Interviewer: The target is a MoaD/ThiS family protein from Ignisphaera aggregans.

Target sequence: MSSYRVSIIVKLTFLGHLKDIIGVKFLDIQISSKVKLGEFLRLALGMYPSLNRLLNNEGHITGEEVLVLINGIDINVFEDPYSELYIENSDEITFIPITHGGLTLLLG

Starting minibinder: QSLEEALEMLREGMQEAIRELIEFLAEDDDEDDENSEEYREMIRLIRMARAGYRFLMRILRRQRRRRRRRR

Here is the predicted structure of the unmutated complex.
Amino acid sequence: MSSYRVSIIVKLTFLGHLKDIIGVKFLDIQISSKVKLGEFLRLALGMYPSLNRLLNNEGHITGEEVLVLINGIDINVFEDPYSELYIENSDEITFIPITHGGLTLLLG
Amino acid sequence: QSLEEALEMLREGMQEAIRELIEFLAEDDDEDDENSEEYREMIRLIRMARAGYRFLMRILRRQRRRRRRRR
């Protein structure tokens, strides 16, 4: 039997209508070691393909439709958050919709 | 008084506005919340603040690079 365990668990939280897009309010992502934000999001996308609604193939947020917080801090305050920031145990990442005014029914 | 102070004030204001948006969205899973005028105003202000922050930060980085290269 395995005697080791993955020690890094990261909570993703989806607010507003993002819960309906992803299908859940929260995801717990287990990883084996701390990684940069970009790599973390690519790993999460591989585990939960529905995240492609928010992330491109490189694991980066597409457009300006979603705000991303790490432990309450907007990643936009960093010049290159995907390569500057590391994701560690107990981190929380929150996704918040900031759509252009009004909803569009032409999502395709 | 300085660009750094303006950026700090803007960042703090953005964080407060984002906190208010989180509370607004978390109070109820009512889908009408995101169609409200209050929601639209909050995201407009947040988006403007984020754009302004990035602009000012670019200016600050250029000033710091010029100082390092020239003395």

Designer: All structures and outcomes here are computed predictions, untested by experiment.

Interviewer: The first step is M14Y/Q15M/R50E. What do those binder residues touch?

Designer: Met14 and Gln15 graze the target, while Arg50 lies against its Leu67 and Asn76 and forms a salt bridge with its Asp74. Predicted binding is greatly reduced. Tyr14 gains packing, but Glu50 puts negative charge beside Asp74, probably turning attraction into repulsion.

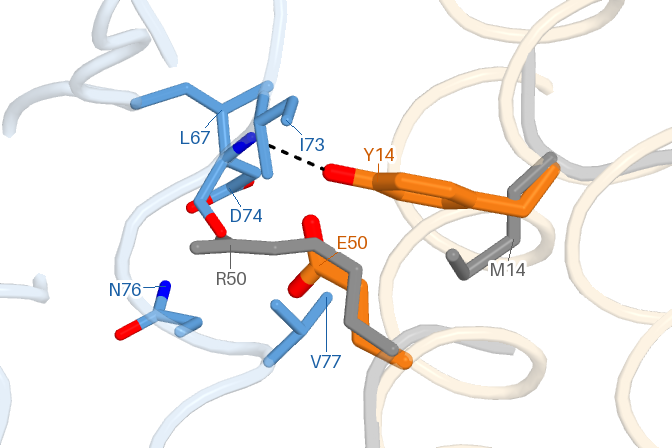
R50E and M14Y near target Asp74 and Val77, with old side chains gray, new ones orange and target residues blue. Each close-up shows one of several predicted models, with close polar atoms joined by dashes; the text goes by what most predictions agree on, which may be fewer bonds.

Interviewer: Back on the starting design, what about E34Y/Y39H/R40L?

Designer: The binder's loop residue Glu34 hydrogen-bonds to target His17, Tyr39 bonds to the backbone of target Pro97, and Arg40 brushes target Gly101. This variant is predicted to bind much worse. Leu40 reaches target His100, but Tyr34 and His39 keep none of those bonds, a likely cost.

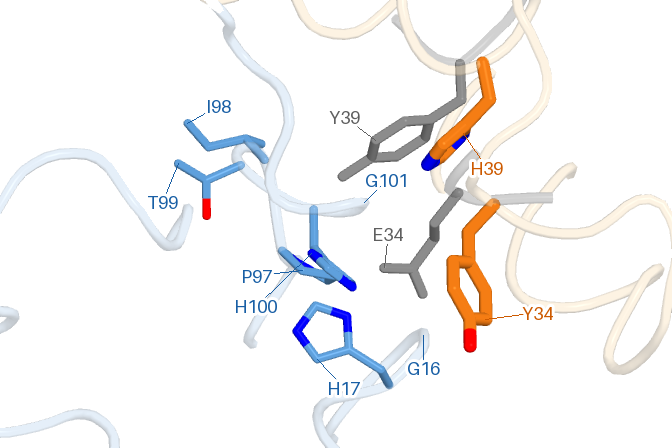
E34Y and Y39H with target His17 and Pro97.

Interviewer: And L25K/R40Q/R61E?

Designer: Besides Arg40, that replaces Leu25, which rests on target Pro97, and Arg61, which pairs with target Glu79. Predicted affinity is far lower. Lys25 hardly makes contact and Glu61 faces a like charge, so lost packing and repulsion may both contribute.

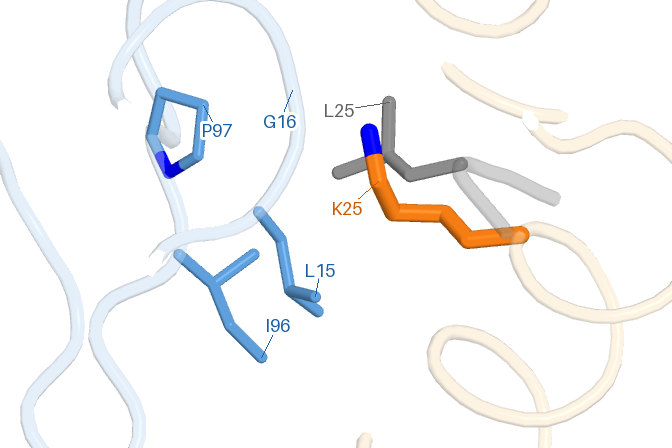
L25K near target Leu15 and Pro97.

Interviewer: How does L25I/R40W/I43L fare?

Designer: Leu25 and Arg40 change along with Ile43, which sits on target Ile98 and Thr99. The set is predicted to impair binding severely. Ile25 trades target Pro97 for Leu15, Leu43 keeps only Ile98, and Trp40 covers Thr99 and His100. Side-chain shape may matter here, beyond hydrophobicity.

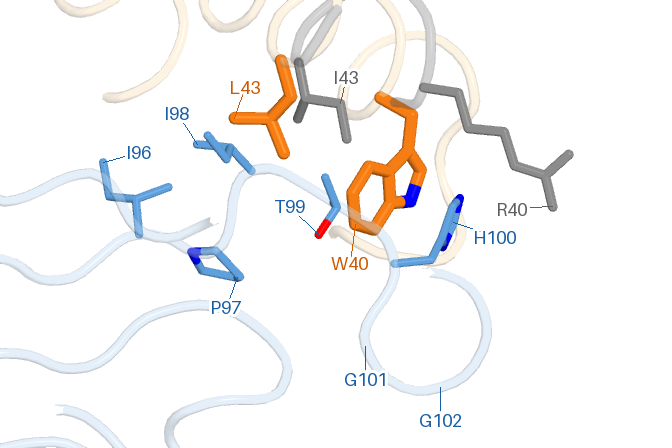
I43L and R40W beside target Ile98, Thr99 and His100.

Interviewer: Next comes L21I/R50E/Y53K.

Designer: Leu21 leans on target Ile96, Arg50 pairs with target Asp74, and Tyr53 covers target Val77. The design is predicted to bind worse. It adopts a different pose, with Ile21 out of steady contact and Glu50 and Lys53 against target Ile73. That rearrangement makes it hard to blame one change.

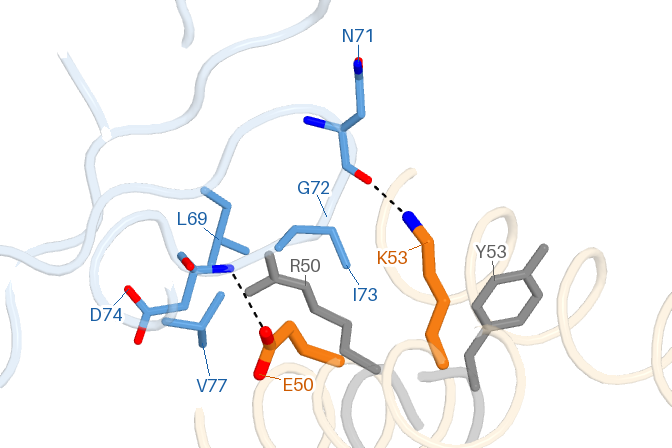
R50E and Y53K near target Ile73 and Asp74, with the old binder laid onto the new pose.

Interviewer: What happens with N35T/I43V/Y53F?

Designer: Asn35 touches target Leu103, Ile43 meets target Ile98 and Thr99, and Tyr53 meets target Val77. Predicted binding is improved, making this the current lead. Thr35 only skims the target, Val43 keeps Ile98, Phe53 keeps Val77, and the binder's Glu34 now also reaches target Pro97. Smaller side chains may seat more comfortably, but no single change can take the credit.

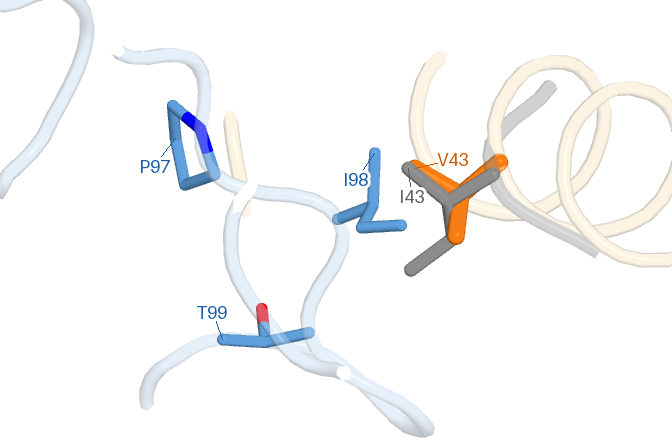
I43V beside target Pro97, Ile98 and Thr99.

Interviewer: Carrying those three forward, what does R11K/R50H/R54N do?

Designer: Arg11 grazes target Val77, Arg50 pairs with target Asp74, and Arg54 engages target Glu64 and Asn76. Predicted affinity is lower. The pose shifts, His50 bonds to the target backbone, and the binder's Ile18 and Leu21 leave their hydrophobic partners. Perhaps Arg50's salt bridge helps hold the helices in register.

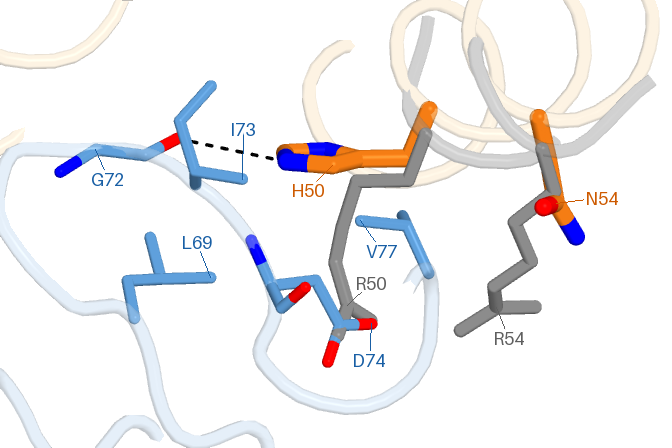
R50H and R54N near target Asp74 and Val77, with the old binder superposed on the new pose.

Interviewer: And D33A/R40H?

Designer: Asp33, in the binder's loop, has no lasting contact, and Arg40 just reaches target Gly101. Predicted binding is essentially unchanged, so the current lead stays. Ala33 remains free and His40 brushes target His100, suggesting that neither position contributes much.

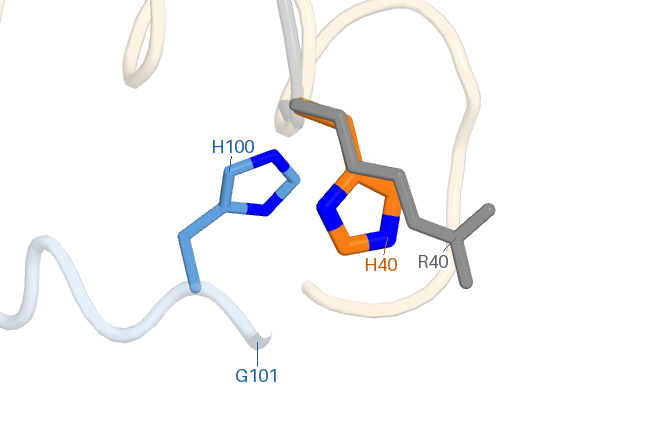
R40H near target His100 and Gly101.

Interviewer: What about I18Y/R47D?

Designer: Ile18, on the binder's first helix, nestles against target Leu67 and Leu69. Arg47, on the second, bonds to the backbone of target Glu64 and Ile98. The pair is predicted to impair binding. Tyr18 keeps its packing and adds a bond to target Asp74, but Asp47 loses both backbone bonds. Aspartate is short and cannot donate to carbonyls as arginine does, which may explain the drop.

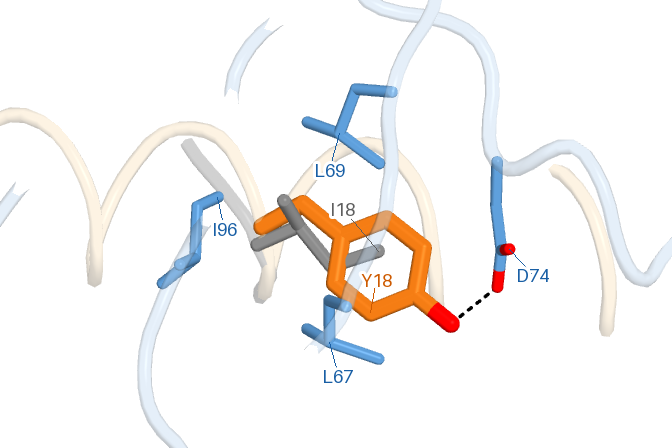
I18Y among target Leu67, Leu69, Asp74 and Ile96.

Interviewer: Then E34M/V43L?

Designer: Glu34 lies on target Gly16, His17 and Pro97, bonding to His17, and Val43 touches target Ile98. Predicted binding is sharply reduced. Met34 loses steady contact, Leu43 spreads onto target Thr99, and the binder's Tyr39 loses its backbone bonds. Leucine at 43 has now accompanied two large losses, so it may disturb its neighbors.

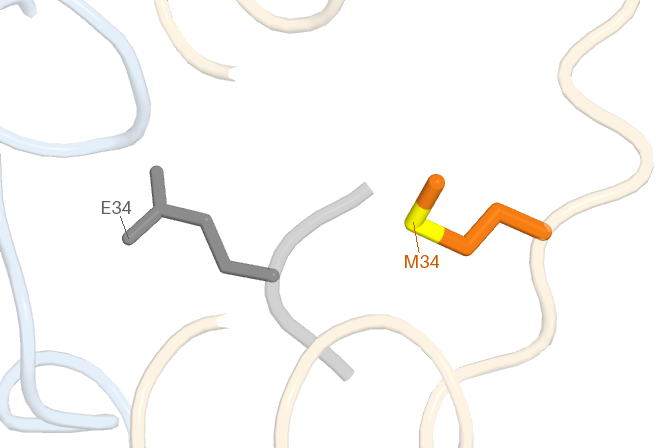
E34M, with the old binder laid onto the new pose and no target residue close enough to draw.

Interviewer: How about R47L/R61Q?

Designer: Arg47 holds the target backbone at Glu64 and Ile98, and Arg61 pairs with target Glu79. The result is far inferior by the score. Leu47 touches Ile98, but its side chain cannot hydrogen-bond, and Gln61 bonds to Glu79 without a charge. Packing seems a poor substitute for these polar links.

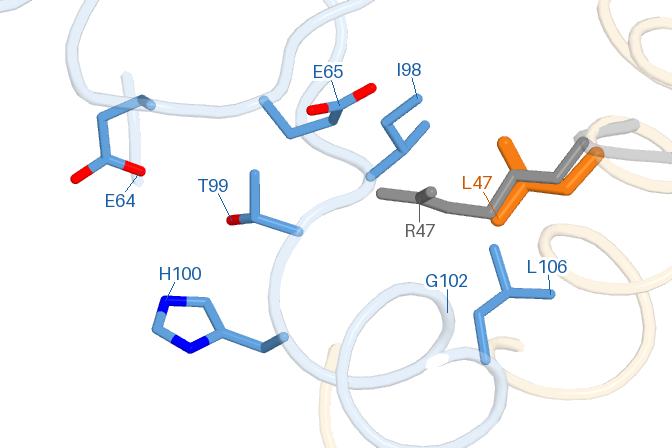
R47L near target Glu64 and Ile98.

Interviewer: What follows from E31D/E34Q/I46N?

Designer: Glu31 has no steady partner, Glu34 bonds to target His17, and Ile46 grazes target Leu67. Predicted affinity is much lower. Asp31 approaches the like-charged target Asp20, Gln34 keeps only part of the hold on His17, and Asn46 brings a polar group near hydrophobic residues. Any of these could be responsible.

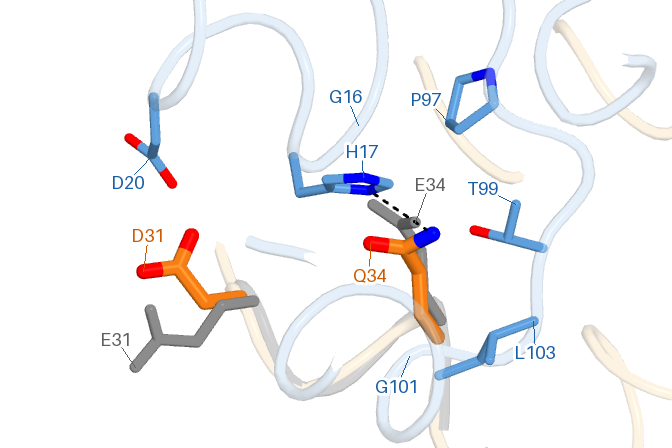
E34Q and E31D near target His17 and Asp20.

Interviewer: And E34M/R40H/R54N?

Designer: These replace Glu34 at target His17, Arg40 near target Gly101, and Arg54 at target Glu64 and Asn76. Predicted binding is about the same, and the changes are not kept. This time Met34 packs where glutamate did, His40 meets Gly101, and Asn54 still bonds to Asn76. So Glu34's hydrogen bonds appear dispensable here, which adds to the suspicion that Leu43 caused the earlier loss.

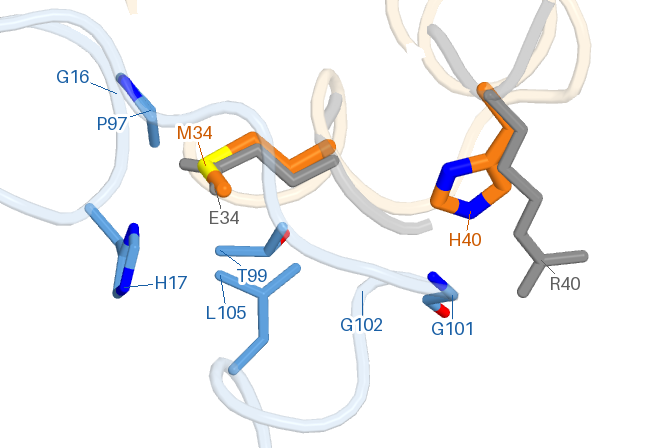
E34M and R40H with target Gly16, His17, Pro97 and Gly101.

Interviewer: What does T35L/R40Q/R54T give?

Designer: Thr35 and Arg40 skim target Thr104 and Gly101, while Arg54 engages target Glu64 and Asn76. Predicted affinity holds roughly level, leaving the current lead in place. All three replacements make only glancing contact, so Arg54's salt bridge seems optional.

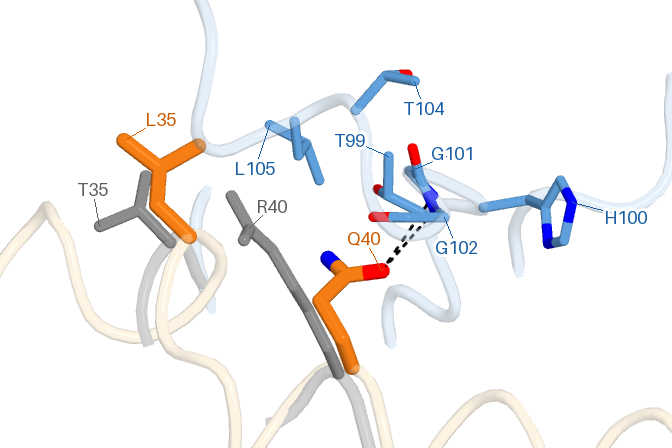
R40Q and T35L near target Thr99, Gly101 and Thr104.

Interviewer: And L7R/R54N?

Designer: Leu7, on the first helix, has no steady target contact, and Arg54 again starts at target Glu64 and Asn76. This design is predicted to bind better and becomes the current lead. Arg7 stays clear of the target and Asn54 bonds to Asn76. The binder's Arg11, Ile18 and Met57 gain packing, although Arg61 loses its salt bridge. The contacts don't clearly explain the gain, and Asn54 brought no improvement in earlier combinations.

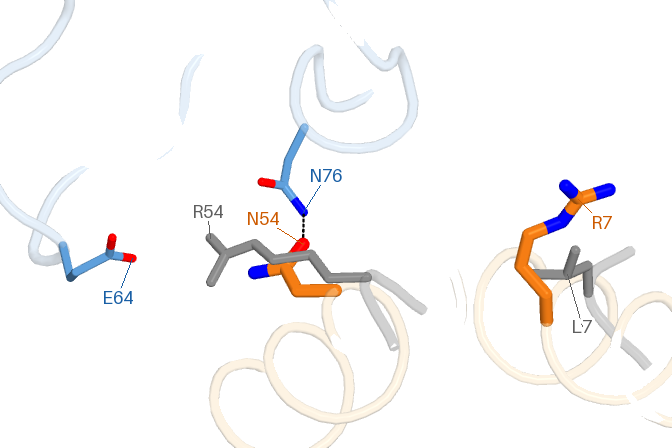
R54N and L7R, with target Glu64 and Asn76.

Interviewer: On that design, what about Q15N/L21W/Y39L?

Designer: Gln15 bonds to the backbone of target Gly72, Leu21 rests on target Ile96, and Tyr39 bonds to the target backbone at Pro97 and Thr99. Predicted binding is greatly reduced. The binder cannot be placed reliably, so its new contacts are unknown. Tryptophan's bulk and the missing tyrosine hydroxyl are plausible causes.

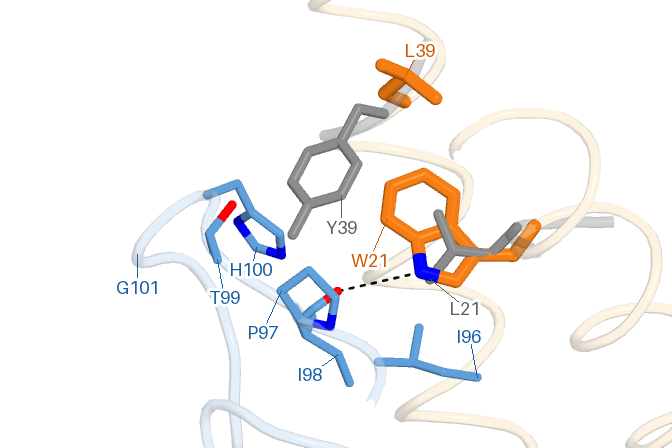
Y39L and L21W near target Ile96, Pro97 and Thr99.

Interviewer: Which design is best overall?

Designer: The one carrying L7R/N35T/I43V/Y53F/R54N, which is predicted to bind better than the start, with a confidently modelled interface.

Final sequence: QSLEEAREMLREGMQEAIRELIEFLAEDDDEDDETSEEYREMVRLIRMARAGFNFLMRILRRQRRRRRRRR

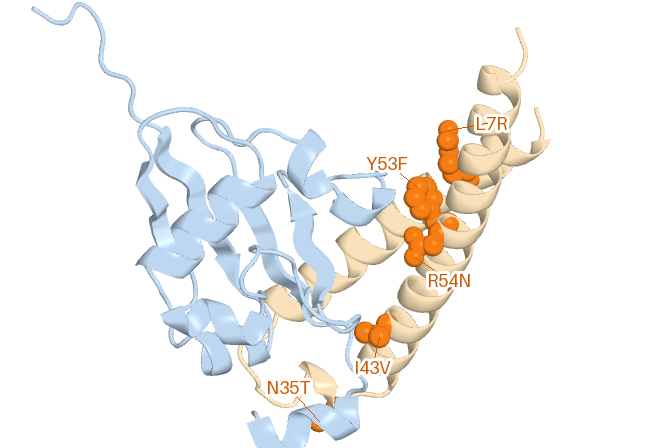
The final complex, with the target pale blue, the binder pale orange and side chains that differ from the start as orange spheres.

Interviewer: What does this target want from a binder?

Designer: The predictions favor aliphatic side chains at binder positions 18, 21, 22 and 25, covering target Leu15, Leu67, Leu69, Ile96 and Pro97, with a compact valine at 43 on target Ile98 and an aromatic ring at 53 on target Val77. They favor Tyr39 and Arg47 as donors to the target backbone, and Arg50 opposite target Glu64 and Asp74. Binder position 34 seems to need a side chain that stays packed around target Gly16, His17 and Pro97, while 33, 35, 40 and 54 are more tolerant.

Since changes came in groups, these preferences are inferences. The predictions argue against leucine at binder position 43, removing the donors at 39 and 47, and placing acidic side chains near target Asp20, Asp74 or Glu79.